The site on this target, an (S)-ureidoglycine aminohydrolase cupin domain-containing protein from Rhizobiaceae, posed a problem of mixed chemistry. Its strands and loops set greasy valines and isoleucines among glutamates, lysines and a histidine. A binder had to cover the nonpolar patches while offering partners to any polar groups it took away from water.

The target sequence: MSLLIKFDQSKLGTPVTRKCDPEKLVEGDPTYSTWAFEDARNGEVITGIWEATPGSNHSIKGEKFEFCHLLEGVIELTEQGQEPRIFRKGDSFMMKPGYVGIWKTIETVRKIYVIVG

The starting antibody Fv: VH: EVQLQESGPSLVKPSQTLSLTCSVTGDSVTSNSWSWIRKFPGNKLEYMGYIFFSGWTLYHPSLKSRISITRDTSKNQYYLQLNSVTTEDTATYYCARVKDYYWGQGTSVTVSS VL: DIVLTQSPATLSVTPGDSVSLSCRASQSVYKFLHWYQQKSHESPRLLIKYASTLASGIPSRFSGSGSGTDFTLSINSVETEDFGMYFCQQNAFSPPTFGGGTKLEIK

Modelled complex:
């Protein structure tokens, strides 16, 4: 079996689609789509592609670490106690354990994600 | 069927603190995000800030040094506190639910000696 | 802050006229542009959300169009109850901001 896995967008299947939990919703009616790729370390590391339509939600990481690379779209992230920051196609960032903030999808966003924890 | 009702003084003296209450019925103050908005004489509207369901706040940059938005979950209320007011803070103050842009009736506040 | 410029400042019309109100943003707000109506002694009421989506309970004579920087609110066949102030509002980027308003008044 190959241990090298390509995140091939041209071969994405049907995503798991969800709406925002009411308790986390800030604004709008976003729809989330997840294409789960590989997990590792007995589920400690989770990877995939994720998409969100316009809207805003709370983003709370707890003990998790998340790396994101934006493939498309525009977002505004506001960490508690800090100024809002804009991220666009081609940007990469991480949210460390303890992160609390607002994820606002301004233009439909697609990302590669790696979640640890 | 949500109802928002602003209450507080209609007259505040310069340099004092303006304190307003928003009473929420038909929804829980911890289930949504809530804002304060004011309308100046001359029909200019300004978002002042808001409190998220998690309890943390985001304020308009021009107000950061003198604004506080808090809540009391047992009374299902949230509050505006604006310190060191001047006559330029004379406005109608509205509370609002963020997700559906629903506004209360507003309360008129005059800052005057 | 993103500046929203509304024009005209005042629009005088006769009931039955059709009108268009303009809102221009100082930079792109994508589709995050909303329209409110405020009648005398009332709170603002949402008319249009996300540039073109009619809010619940709003008559179909209201419509919105545009994206990016140029937005229009249209009222087809103005009724007497439509006179009042109209505001646009953006919340694409913090802080949310409002336009200066357009007064729709009877001729």

Residues are numbered sequentially along each chain, without an antibody numbering scheme, and those of the binder are marked VH or VL. All structures and outcomes here were predicted by a model, and none was measured in an experiment. Each variant was compared with the working design, the best one up to that point, which at first was the starting Fv.

## Variant 1: VH S33R

VH S33, in CDR-H1, only grazed the target's H58. With arginine in its place, the variant scored far below the working design and was set aside. It had no reliable bound pose, so no new contacts could be read. A long, charged side chain may have found too little room where serine had fitted.

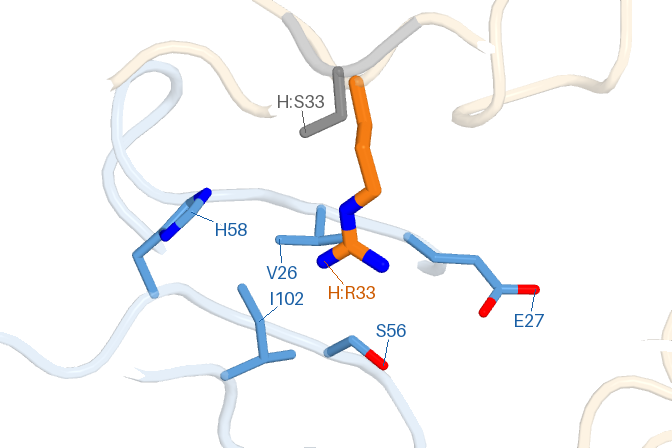
VH S33R laid onto the earlier design's pose near V26, E27, H58 and I102, with the old side chain gray, the new one orange and target residues blue. Dashes in these pictures mark polar contacts in a single prediction; the text goes by what most predictions agree on, which may be fewer bonds.

## Variant 2: VL Y30F

In CDR-L1, VL Y30 lay against the target's V74, I106 and E107. Phenylalanine, which keeps the ring and removes the hydroxyl, was expected to reduce affinity and was not kept. The model could not place this variant with confidence. The hydroxyl may have suited the polar rim of the patch, although the starting contacts showed no hydrogen bond for it.

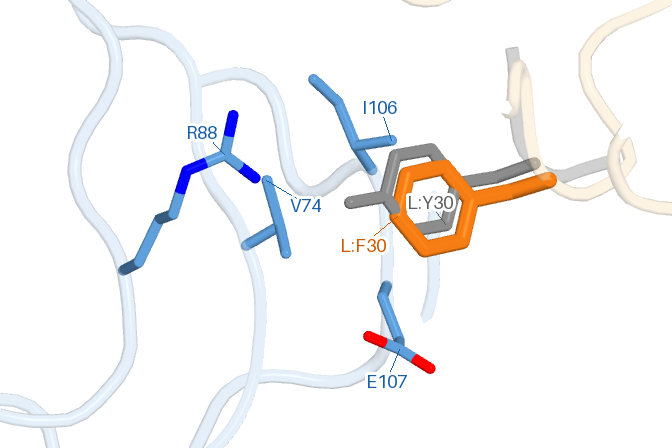
VL Y30F with target residues V74, R88, I106 and E107.

## Variant 3: VL F93Y

This replacement added a hydroxyl to VL F93, a CDR-L3 residue resting on the target's I86 and I106. The variant scored far below the working design and was dropped. Its pose was uncertain, but a plausible reason was the cost of burying a polar group against isoleucines, which cannot hydrogen-bond through their side chains.

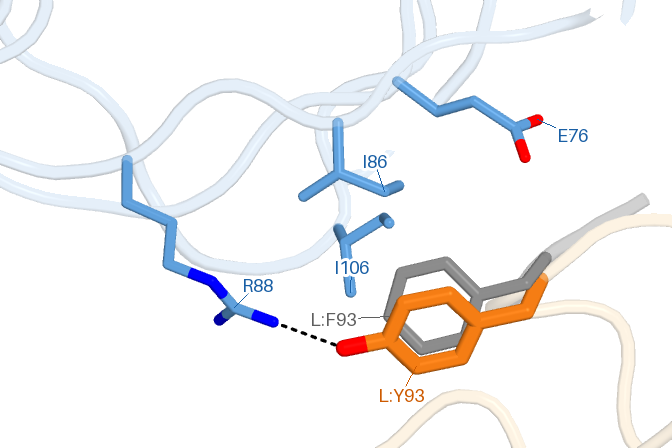
VL F93Y with target residues E76, I86, R88 and I106.

## Variant 4: VL Y50N

VL Y50, in CDR-L2, donated a hydrogen bond to the target's E27. Asparagine here was expected to reduce affinity sharply, and tyrosine stayed. No dependable pose emerged. Asparagine can also donate hydrogen bonds, but it is much shorter and probably supplied neither the reach nor the bulk of the ring.

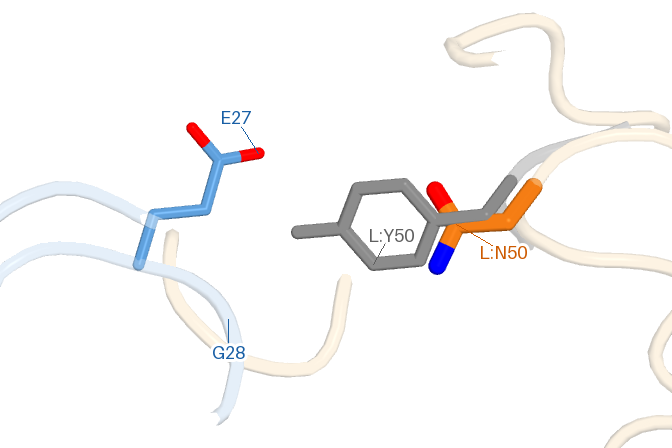
VL Y50N with target residues E27 and G28.

## Variant 5: VH L58M

VH L58, in CDR-H2, packed against the target's T78. The methionine variant scored below the working design and went no further. Methionine still touched T78, while elsewhere the hydrogen bond from VL Y50 to target E27 disappeared. A flexible, unbranched chain may have supported the interface less well than leucine, though the local contacts did not explain the decline.

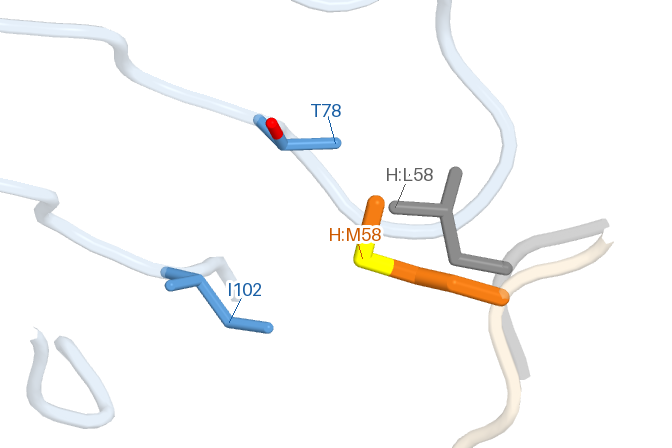
VH L58M with target residues T78 and I102.

## Variant 6: VL A92V

VL A92, in CDR-L3, hydrogen-bonded through its backbone to the target's K104. Valine at this position was expected to reduce affinity greatly and was rejected. The binding mode was left unresolved. Any residue has the backbone atoms for such a bond, so the larger side chain had probably crowded the loop or altered its shape.

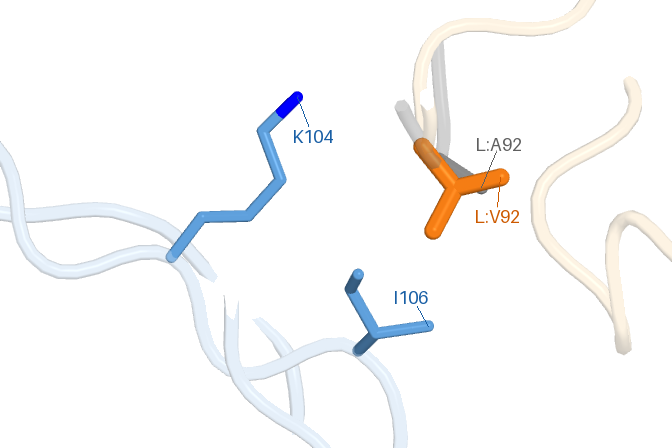
VL A92V laid onto the earlier design's pose, with target residues K104 and I106.

## Variant 7: VL Y30D

Aspartate was next tried in place of VL Y30, whose ring covered target V74, I106 and E107. This variant fell far below the working design in score and was discarded. Without a trustworthy pose the reason was only an inference: aspartate removed the nonpolar cover and brought a negative charge toward E107. Its larger penalty, relative to phenylalanine, suggested that the ring mattered as well as the hydroxyl.

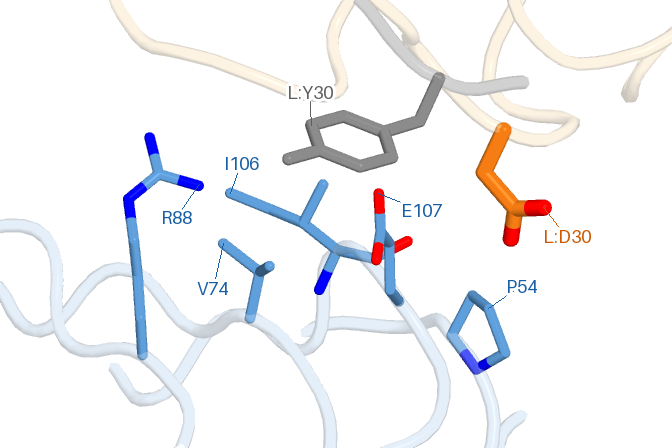
VL Y30D with target residues P54, V74, R88, I106 and E107.

## Variant 8: VL A92L

Leucine replaced VL A92, the residue whose backbone met the target's K104. A large reduction in affinity was expected, so alanine remained. Here too the model settled on no convincing pose. Leucine branches farther from the backbone than valine, and the similar result for both pointed to size as the likely difficulty.

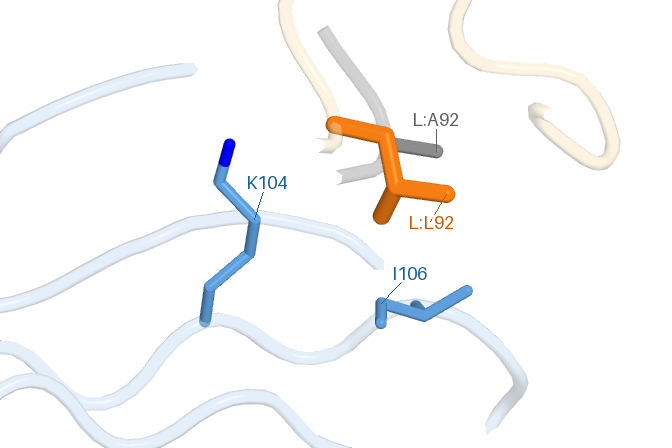
VL A92L with target residues K104 and I106.

## Variant 9: VH L58S

VH L58, the partner of target T78, was shortened to serine. The variant scored far below the working design and was not retained. Its placement on the target was uncertain. Serine presumably left the methyl group of T78 uncovered, and the milder decline with methionine fitted a need for nonpolar bulk, preferably in the shape of leucine.

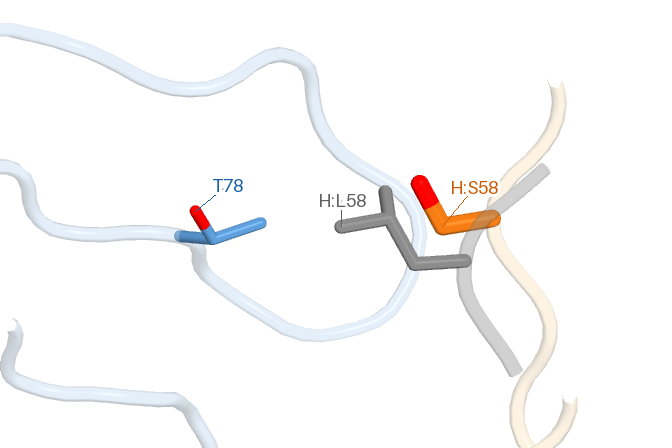
VH L58S with target residue T78.

## Variant 10: VL N91M

VL N91, in CDR-L3, hydrogen-bonded to the target's E27 and, through its backbone, to K104. With methionine the variant scored about level with the working design, which stayed as it was.

Methionine kept the backbone bond and packed against E27 instead of hydrogen-bonding to it. VL F32 also came against E27, while VH K99 gained packing on target L25 and a backbone-to-backbone hydrogen bond with target G28. VL Y50 lost its bond to E27, and VH W56 its contact with target E79. Gains and losses apparently balanced. The result also suggested that the penalty for VL Y50N had involved more than a lost hydrogen bond.

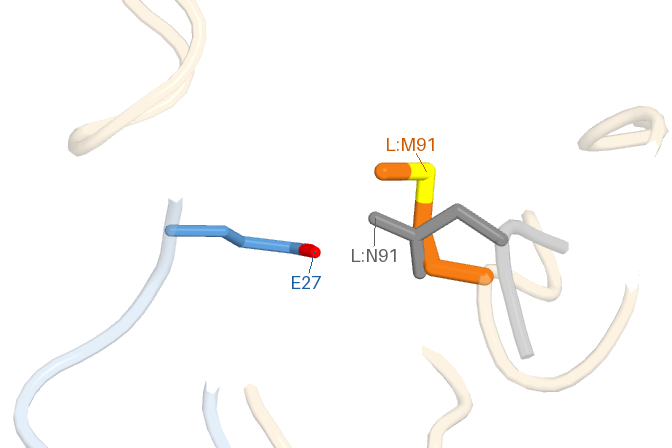
VL N91M with target residue E27.

## Variant 11: VH S54L

VH S54, in CDR-H2, made only glancing contact with the target's H58. The leucine variant scored far above the working design and took its place. Leucine packed against target I60, which serine had not reached. The gain probably came from covering this hydrophobic side chain at little cost, since serine had contributed so little contact.

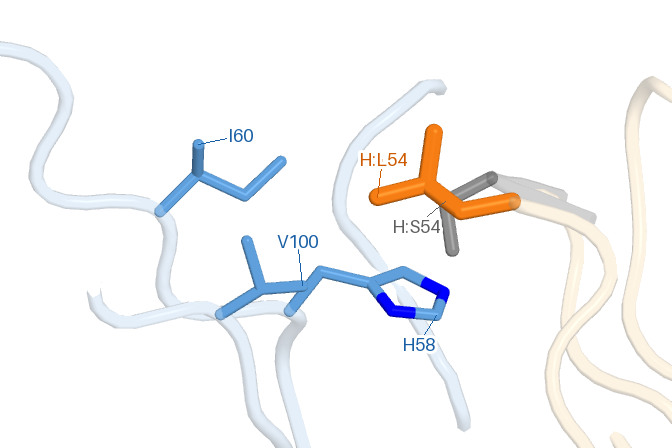
VH S54L with target residues H58, I60 and V100.

## Variant 12: VH F53I

In the working design, now carrying VH S54L, the neighboring VH F53 rested on the target's H58. Isoleucine was expected to leave affinity about unchanged and was not adopted. It merely brushed target E23, L25 and H58. However, VH F52 gained contact with target V26 and VH L54 with H58, while VL Y50 lost its packing on target G28. The adjacent residues may have made up for the missing ring.

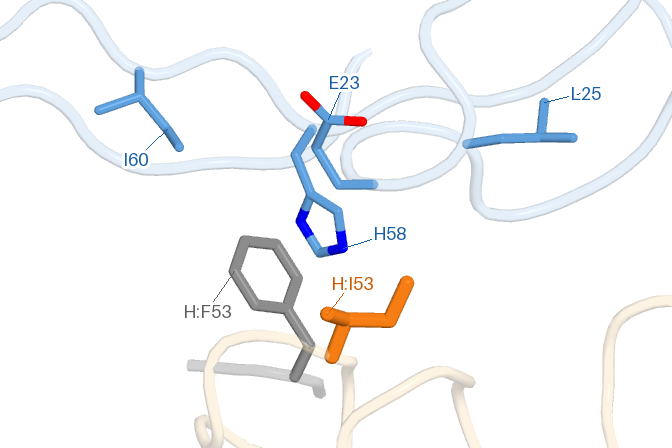
VH F53I with target residues E23, L25, H58 and I60.

## Variant 13: VL F32W

VL F32, in CDR-L1, packed on the target's P54, K104 and I106. Tryptophan was expected to enhance affinity, and it joined VH S54L in the working design.

The larger ring kept those contacts, extended to target E27 and G55, and hydrogen-bonded to the backbone of I106. Elsewhere, VH F52 gained target V26 and VH L54 gained H58, while VL Y50 left G28. Those same shifts had accompanied the neutral VH F53I, so the benefit more likely came from the indole itself, which offered both a broad face and an NH donor.

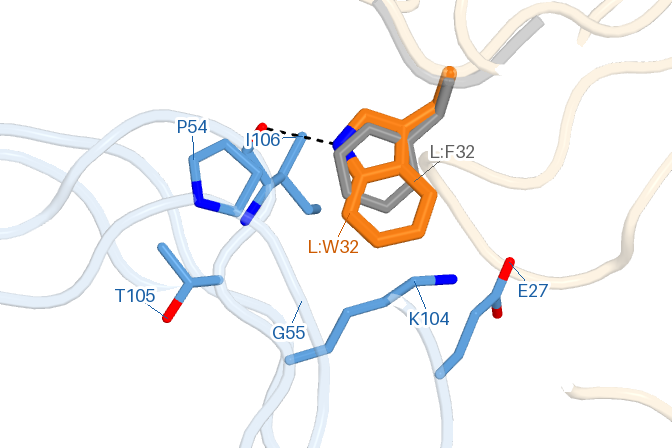
VL F32W with target residues E27, P54, G55, K104, T105 and I106.

## Variant 14: VH F53Y

VH F53 now touched the target's E23 as well as H58. Changing it to tyrosine gave a variant that scored on a par with the working design, and phenylalanine was kept. Tyrosine preserved both contacts and added a hydrogen bond to the backbone of E23. That bond may simply have replaced one with water. Together with the isoleucine result, this suggested a tolerant position.

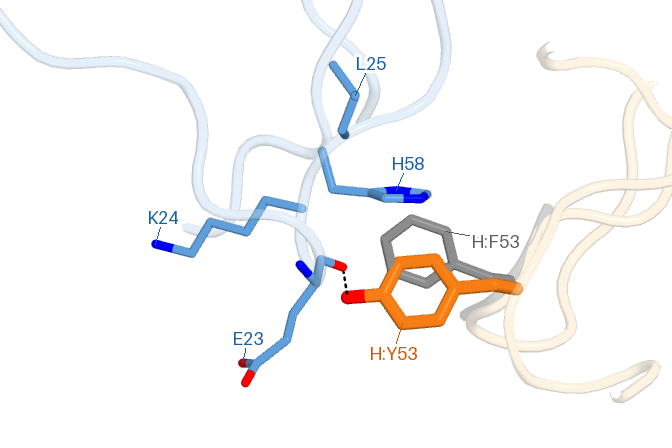
VH F53Y with target residues E23, K24, L25 and H58.

## Variant 15: VL S94R

VL S94, in CDR-L3, hydrogen-bonded to the target's E76 through both backbone and side chain, and packed on P84. Arginine was expected to reduce affinity and was not carried forward.

It formed a salt bridge with E76 and packed on E76 and P84, but serine's hydrogen bonds were gone. VL Y50 lost its bond to target E27, and VL F93 its contact with target V74. In return, VH W56 touched target E79, VL Y50 touched G28, and the backbone of VL A92 bonded to K104. A salt bridge from a flexible chain evidently did not repay the loss of the compact serine arrangement.

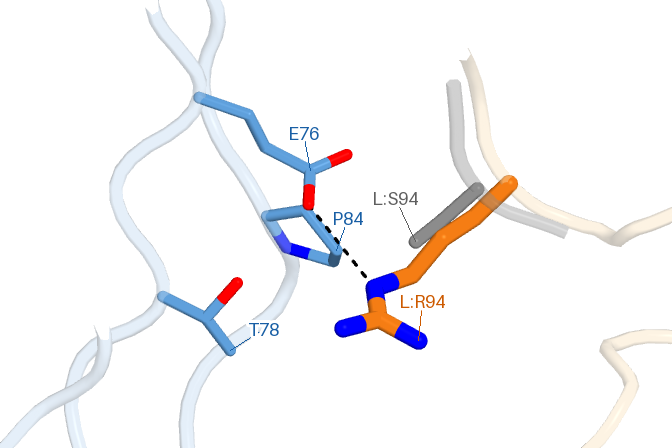
VL S94R with target residues E76, T78 and P84.

## Variant 16: VL S94T

Threonine was then substituted for VL S94, with its hydrogen bonds to target E76 and its packing on P84. No clear change in affinity was expected, and serine stayed. Threonine reproduced these interactions, although VH L58 lost contact with P84 and VL F93 with target V74. A short hydroxyl-bearing side chain seemed to be what mattered, with room for an extra methyl group.

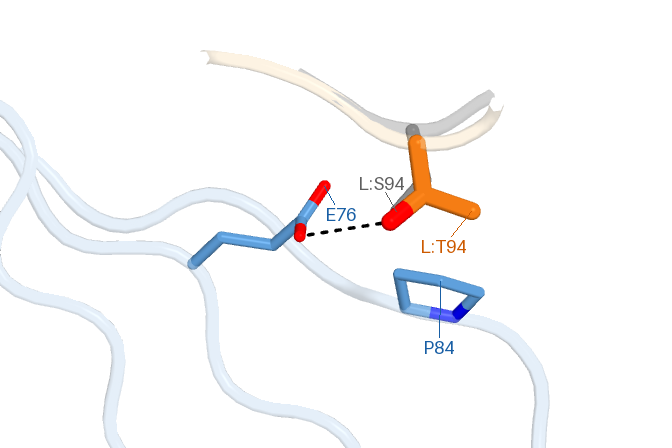
VL S94T with target residues E76 and P84.

## Variant 17: VH F52H

VH F52, in CDR-H2, packed on the target's V26, H58 and I102. The histidine variant scored below the working design and was set aside. Histidine hydrogen-bonded to H58 and still packed on H58 and I102, but no longer reached V26. Nearby, VH F53 lost target E23, VH L54 lost H58 and VH L58 lost T78. The smaller, more polar ring probably loosened the packing of the whole loop by more than its hydrogen bond was worth.

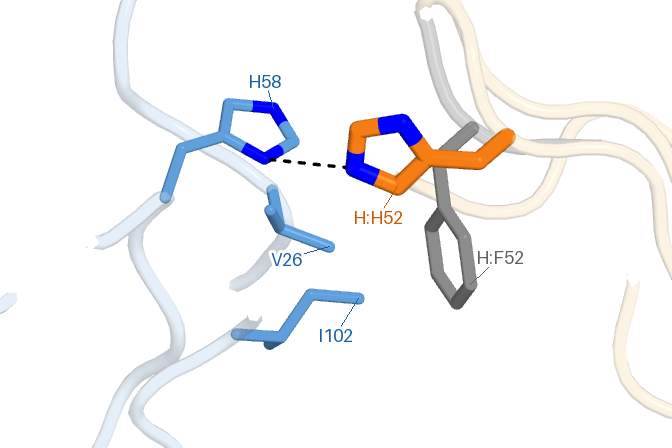
VH F52H with target residues V26, H58 and I102.

## What the target wanted

The best design overall carried VH S54L/VL F32W. It scored far above the starting Fv, and its interface was predicted with confidence.

The final sequence: VH: EVQLQESGPSLVKPSQTLSLTCSVTGDSVTSNSWSWIRKFPGNKLEYMGYIFFLGWTLYHPSLKSRISITRDTSKNQYYLQLNSVTTEDTATYYCARVKDYYWGQGTSVTVSS VL: DIVLTQSPATLSVTPGDSVSLSCRASQSVYKWLHWYQQKSHESPRLLIKYASTLASGIPSRFSGSGSGTDFTLSINSVETEDFGMYFCQQNAFSPPTFGGGTKLEIK

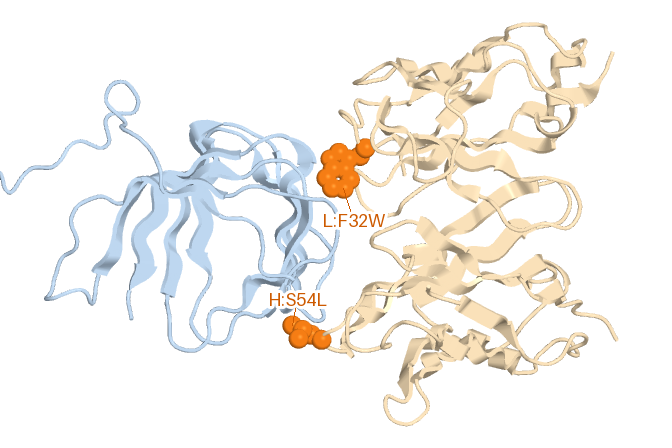
The whole final complex, with the target pale blue, the binder pale orange and the side chains that differ from the start as orange spheres.

The predictions favored nonpolar side chains along CDR-H2: phenylalanine at VH 52 over target V26, H58 and I102, leucine at VH 54 against I60, and leucine at VH 58 against T78. Around target I106 they favored specific aromatics: tryptophan at VL 32, phenylalanine at VL 93 and tyrosine at VL 30, which in the final model also hydrogen-bonded to target R88.

Among the polar contacts, they favored serine or threonine at VL 94 for target E76 and tyrosine at VL 50 for E27. VH Y101 also bonded to E27, VH W56 covered target T78, Q80, G101 and I102, and VH K64 formed a salt bridge with E83, but these binder positions were never varied. VH 53 and VL 91 tolerated the replacements tried.

The predictions disfavored larger side chains at VL 92, arginine at VH 33 or VL 94, and small polar residues in place of established rings or leucine. A new hydrogen bond or salt bridge was not enough by itself. The expected gains in affinity came from extending packing over the target while preserving the contacts that position already made.